A leucine on one of the target's helices lay in the middle of the binding site, with side chains from all three of the nanobody's CDR loops gathered around it. The target was a YCII-related domain-containing protein from Bacillales, and the sequence used may represent just one domain.

Target sequence: MNYIVALMKTVDKAKDNEILEEHIEYLNRQIEKGNILAKGPFTDHSGGFIIFGVKTMEEAQQIAGQDPAALNKTREFTFKEWKCSIEIDTKGIMHD

Starting nanobody: QVQLQESGGGLVQPGGSLRLSCAASGFTFDIFAMSWVRQAPGEGREWVSAINSDSIHAYYADSVKGRFTIARDNVKNTLYLLMDSLKSDDTAVYYCARIFLWKSIDNIYDIWGQGTQVTVSS

Here is the predicted structure of the unmutated complex.
Amino acid sequence: MNYIVALMKTVDKAKDNEILEEHIEYLNRQIEKGNILAKGPFTDHSGGFIIFGVKTMEEAQQIAGQDPAALNKTREFTFKEWKCSIEIDTKGIMHD
Amino acid sequence: QVQLQESGGGLVQPGGSLRLSCAASGFTFDIFAMSWVRQAPGEGREWVSAINSDSIHAYYADSVKGRFTIARDNVKNTLYLLMDSLKSDDTAVYYCARIFLWKSIDNIYDIWGQGTQVTVSS
Repeated sequence: MNYIVALMKTVDKAKDNEILEEHIEYLNRQIEKGNILAKGPFTDHSGGFIIFGVKTMEEAQQIAGQDPAALNKTREFTFKEWKCSIEIDTKGIMHD
Repeated sequence: QVQLQESGGGLVQPGGSLRLSCAASGFTFDIFAMSWVRQAPGEGREWVSAINSDSIHAYYADSVKGRFTIARDNVKNTLYLLMDSLKSDDTAVYYCARIFLWKSIDNIYDIWGQGTQVTVSS
């Protein structure tokens, strides 16, 4: 299955910390809409990763362009099309 | 034809106020985040402010926080910058820009206006 993914690299840690709560709230709203399938920070604090639920690169770029991290230029976004070996289905999956 | 057109610039004394407008056409304005960016003579472009498409989440550079207000009217497809307590350091060409991560690496603005001149001098 083909998915759009984004790698986020944090480039302004101080400003990123100021808007982090709003960034997380934005991504969570996109998960609830089905626009994002999964997201999370890297454990080395270098940034994070997003797997999009939308079908096109343009849609993913539009969604990411609304992120507080994009508006404040605290993170750089790199987009890729990813051939996943499985179909990602988040219905009924509970995340801790 | 996708267009952004700024207006409302001019000459103003220190401590004065201006309201800039940016008229958008040729695209669905209410689904894009928007930004104001300024450029003083001989300088690079400096980010000023940005606003989410929801008209609620707005962000400011430290140099203008508390003095400038970004706003948008999604019915009129217009972005605004309300500038108060203007200083000589605010003298610049002010551009509105559409945020779209069309390149995957470093440029988040895909459409720019032509700019409007703001001059703050005694």

Numbering runs sequentially along each chain, with no antibody scheme. All structures and binding changes here were predicted by computer, and none was measured in the lab.

The leucine was L71. Around it, the target offered a largely nonpolar surface, including A64, G65, P68 and A70, bordered by polar residues such as E22, Q61, Q62 and Q66. Each candidate was built from the best design so far, called the reference, and compared with it.

The first candidate, A33→N in CDR1, was computed to be strongly negative for binding. The alanine had rested against the target's Q66 and L71, and with asparagine the nanobody could not be placed reliably. A larger, polar side chain was probably a poor fit for such close quarters.

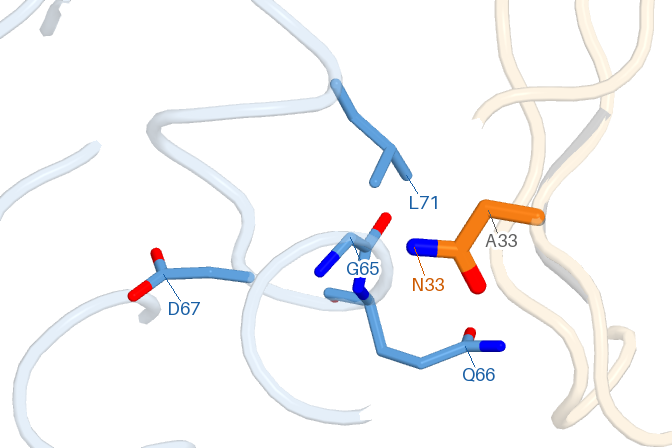
A33→N laid onto the reference pose near target G65, Q66, D67 and L71, with the old side chain gray, the new one orange and target residues blue. Here and below, any dashes link polar atoms that lie close in one sampled model; the text follows the consensus of the predictions, so the two can differ.

When Y59→M was modeled in CDR2, the complex was greatly destabilized. The tyrosine had spread across the target's I19, E22, P68, L71 and N72 and hydrogen bonded to E22. No dependable pose emerged for methionine, which suggests that a flexible, greasy chain alone could not stand in for the ring and its hydroxyl.

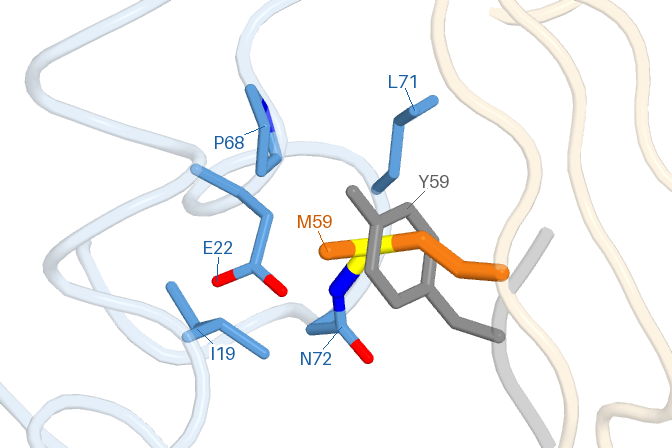
Y59→M among target residues I19, E22, P68, L71 and N72.

Scoring Y59→D suggested much poorer binding, and the docking was again uncertain. Aspartate would cover little of the surface the tyrosine had touched, and it may also have brought a negative charge too near the target's E22.

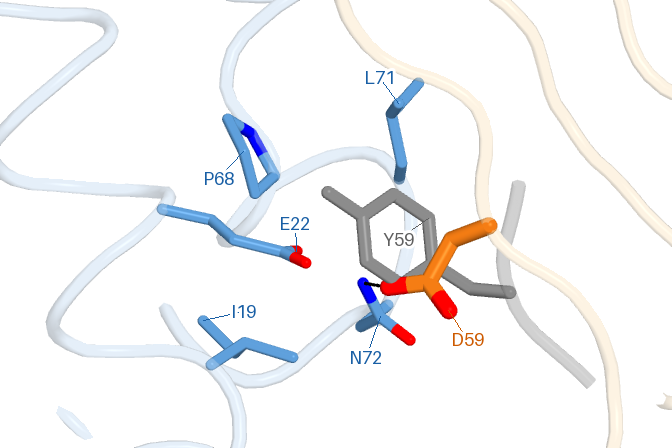
Y59→D with the target's E22 and nearby I19, P68 and L71.

In CDR3, L101→D came out negative for predicted binding against the reference. The leucine had nestled among the target's A64, G65, A70, F77 and F79, with its backbone hydrogen bonded to Q61. The candidate had no trustworthy pose, but the cost of burying a charge in that hydrophobic patch is a likely explanation.

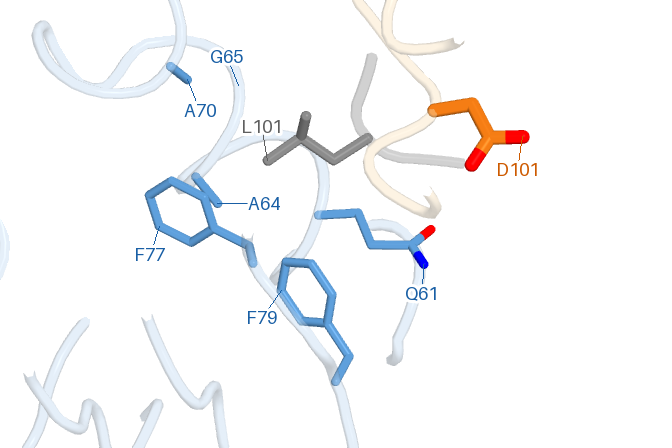
L101→D beside target residues Q61, A64, A70, F77 and F79.

With Y59→K, the modeled complex was severely destabilized. Lysine could in principle pair with the target's E22, yet no clear binding arrangement appeared. A complementary charge apparently did not make up for the ring's packing on target I19, P68 and L71.

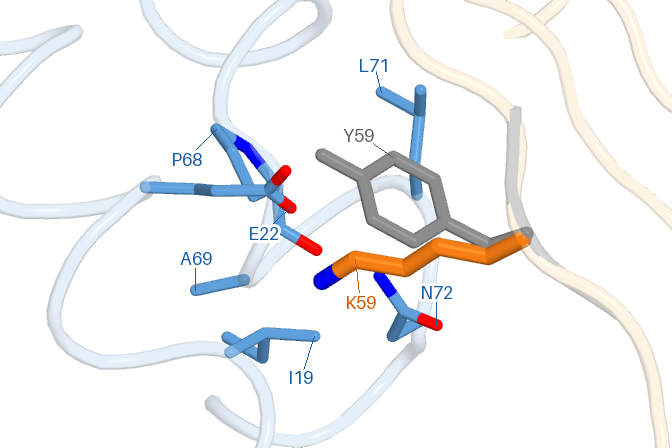
Y59→K laid onto the reference pose, near target I19, E22, P68 and L71.

Scoring N52→R and Y59→P together suggested essentially unchanged binding, so neither was kept. Proline held on to only L71 and N72 of the tyrosine's target partners. Arginine gave up the asparagine's hydrogen bond to the target's Q66 backbone and lay against Y26, Q66 and L71. Meanwhile, the binder's H57 settled onto target P68 and L71 and hydrogen bonded to N72, while binder residues A33 and I99 lost touch with L71. This rearrangement may have offset the missing tyrosine, though the effects of the two substitutions could not be separated.

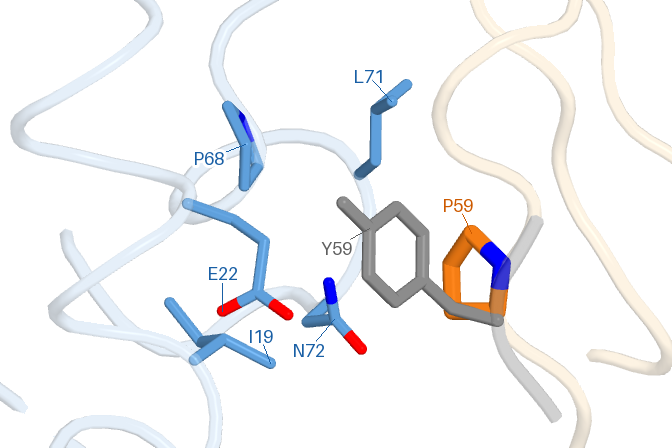
Y59→P facing the target's I19, E22, P68, L71 and N72.

The computed effect of Y109→H in CDR3 was negative for binding. This tyrosine had only grazed the target's K73, and the histidine candidate could not be positioned with confidence. So slight a contact did not explain the loss.

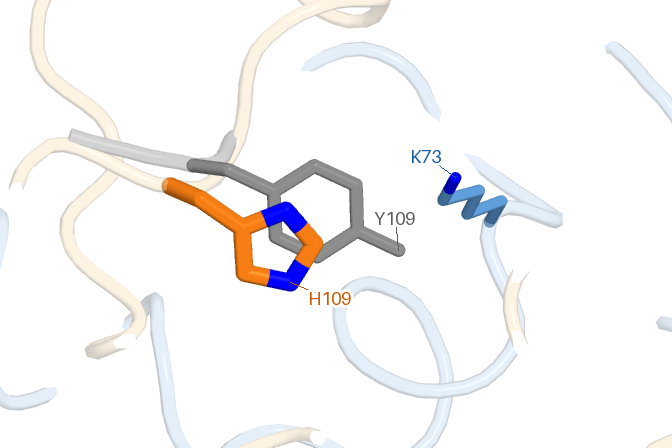
Y109→H next to the target's K73.

When H57→Y was modeled in CDR2, the complex was greatly stabilized, and this candidate became the reference. Histidine had merely brushed the target's E22, R29 and L71. Tyrosine packed against E22, Y26 and P68 and formed a hydrogen bond to E25. Its longer reach seems to have suited a spot where a ring could bridge two target helices and a hydroxyl could find an acidic partner.

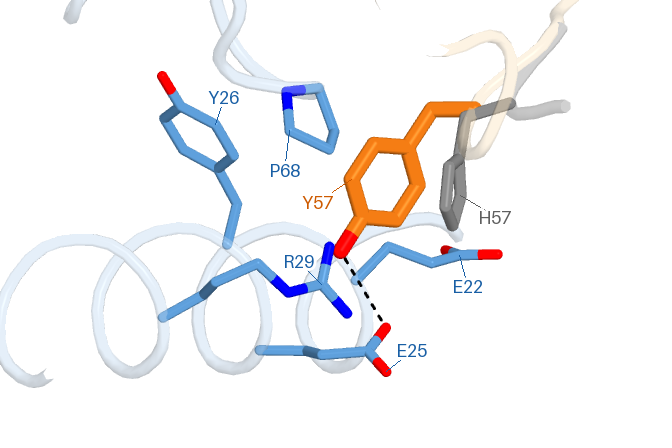
H57→Y among target residues E22, E25, Y26, R29 and P68.

Scoring A50→Y with Y59→H suggested far poorer binding than the new reference, with no reliable pose. The alanine had sat against the target's L71, and the tyrosine against I19, P68, L71 and N72. Crowding at position 50, reduced packing at 59, or both could have been responsible.

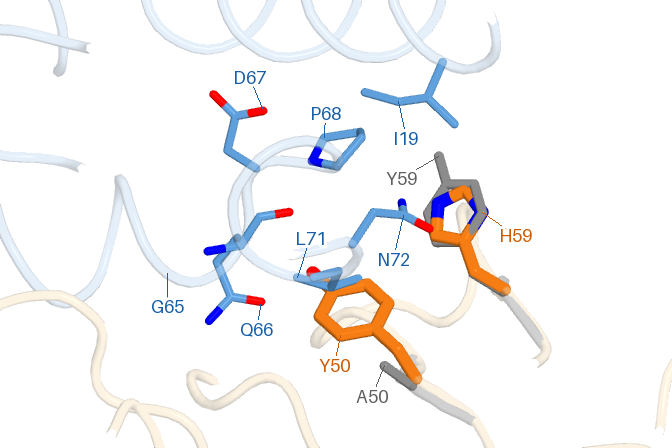
A50→Y and Y59→H laid onto the reference pose, near target I19, Q66, P68, L71 and N72.

Computed against the reference, L101→T was negative for binding. Threonine made no lasting contact with the target, giving up both the hydrophobic patch and the backbone bond to Q61. The binder's W102 picked up contacts with target Q61 and A64, while its neighbor F100 lost Q61. As with aspartate, a shorter, more polar side chain seemed unable to fill the leucine's place.

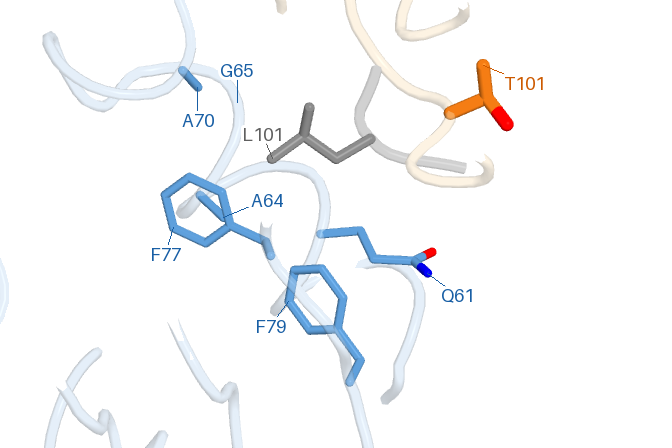
L101→T with the target's Q61, A64, G65, A70, F77 and F79.

When W102→G was modeled in CDR3, the complex was stabilized, and the substitution joined Y57 in the reference. Tryptophan and glycine both only skimmed the target's Q61, and the binder's I105 lost a contact with target K73, so the contacts did not account for the gain. Shedding a bulky, little-used side chain may have let the loop sit more comfortably.

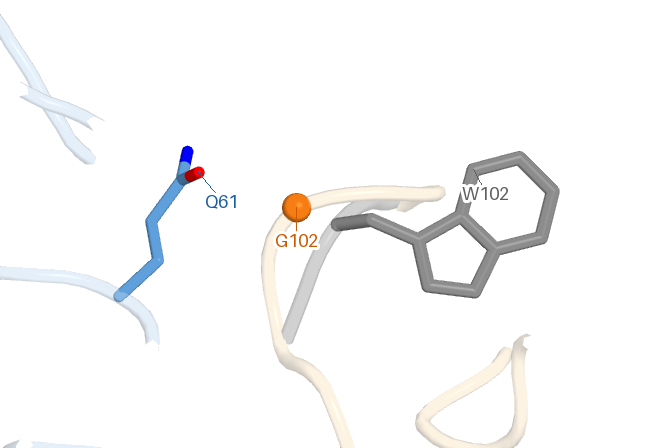
W102→G beside the target's Q61.

Scoring F100→K, also in CDR3, suggested poorer binding. Phenylalanine had lain along the target's E58, Q61 and Q62. Lysine formed a salt bridge with E58 but left both glutamines behind. Broad coverage of this helix was apparently worth more than a charge pair, which often contributes little when exposed to water.

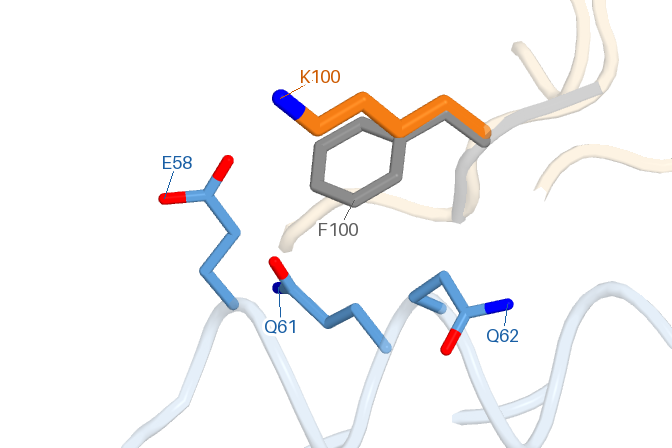
F100→K along target residues E58, Q61 and Q62.

The CDR2 substitution I51→L was computed to be flat for binding and was not retained. Both side chains made only glancing contact with the target's L71, so exchanging one isomer for the other probably changed little at the interface.

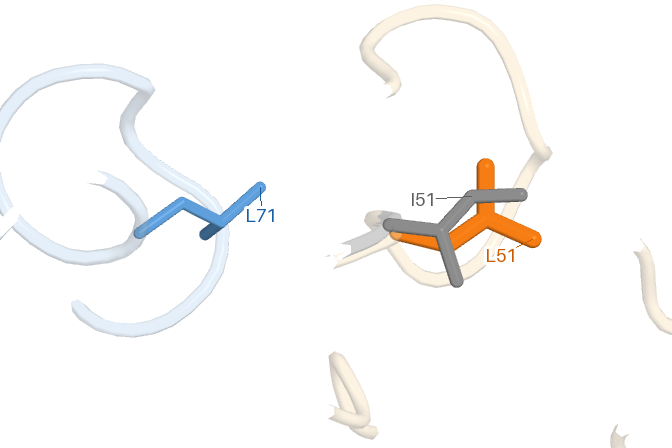
I51→L near the target's L71.

When I31→D was modeled in CDR1, the complex was largely unaffected, and the reference stood. Aspartate lost the isoleucine's packing on target Q62 but kept the backbone hydrogen bond to Q66. This position appeared to work mainly through its main chain.

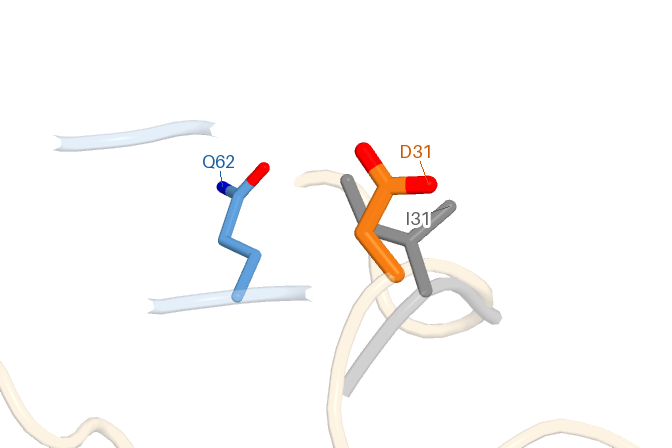
I31→D next to the target's Q62.

Scoring N52→T in CDR2 suggested weaker binding. In this reference the asparagine was only in light contact with target Q66 and L71, as was the threonine. The binder's A33, however, lost a backbone hydrogen bond to Q66. Threonine branches close to the backbone and may have nudged the neighboring loop out of place.

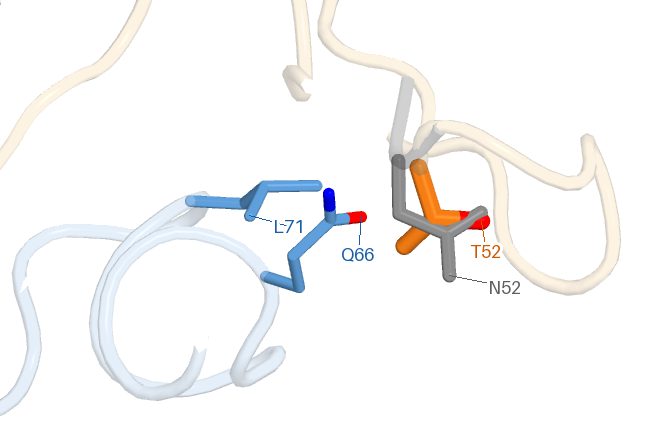
N52→T with target residues Q66 and L71.

Set against the reference, I99→T in CDR3 was negative for predicted binding. Isoleucine had pressed on the target's G65 and L71, whereas threonine scarcely reached G65. The binder's A33 also came away from L71. A new hydrogen bond from binder Y109 to target K73 seemingly could not repay the lost nonpolar packing.

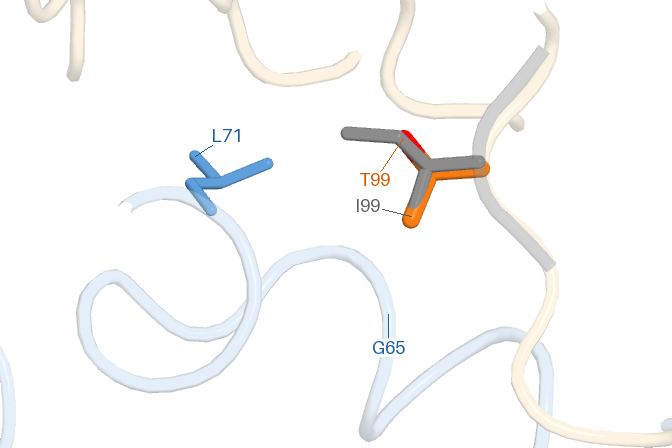
I99→T beside the target's G65 and L71.

When S53→G in CDR2 and I105→P in CDR3 were modeled together, the complex was stabilized, and both were kept. Glycine preserved the backbone hydrogen bond to target Q66, although the serine's side-chain bond disappeared, as did the one from the binder's A33 backbone. Proline leaned on target E76, just as isoleucine had. These contacts did not explain the improvement. Glycine can ease a tight turn and proline can stiffen a loop, but neither substitution was tested alone.

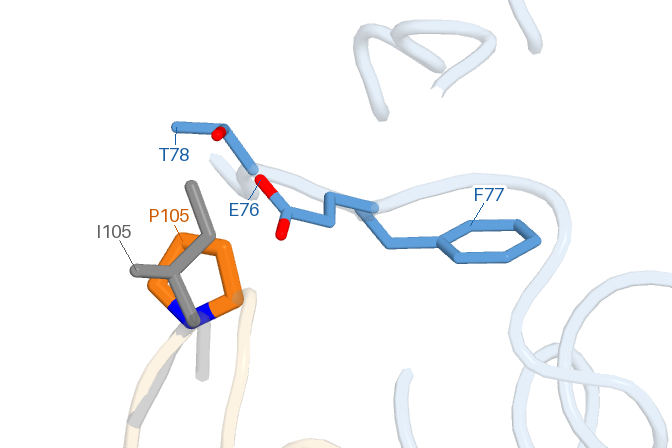
I105→P near target residues E76, F77 and T78.

That candidate was the best overall. It carried S53→G, H57→Y, W102→G and I105→P, had a confidently predicted interface, and ranked far above the starting nanobody.

Final nanobody: QVQLQESGGGLVQPGGSLRLSCAASGFTFDIFAMSWVRQAPGEGREWVSAINGDSIYAYYADSVKGRFTIARDNVKNTLYLLMDSLKSDDTAVYYCARIFLGKSPDNIYDIWGQGTQVTVSS

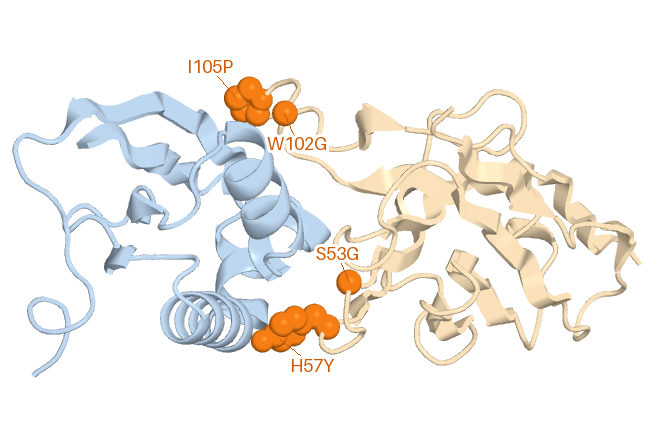
The whole final complex, with the target pale blue, the binder pale orange and the side chains that differ from the start as orange spheres.

For this target, the predictions favored tyrosines at binder positions 57 and 59, where the rings covered the surface around target P68 and could hydrogen bond to E25 and E22. They also favored a nonpolar collar around target L71, made of the binder's small A33 and A50 and its larger I99. In CDR3, they preferred leucine at 101 for the patch beside target F77 and F79, and phenylalanine at 100 along the adjacent helix. Binder positions 31 and 53 held target Q66 through their backbones and tolerated the side-chain changes tried. Glycine at 102, and glycine at 53 paired with proline at 105, were favored too, possibly for reasons of loop shape.

The predictions disfavored polar or charged replacements at binder positions 33, 99, 100 and 101, even one that gained a salt bridge. Replacing Y59 was tolerated only when proline came with arginine at 52, and the lightly engaged N52 and Y109 were better left alone than changed to threonine and histidine. Above all, they favored keeping the nonpolar center of the site snugly covered, with aromatic side chains reaching out to its polar rim.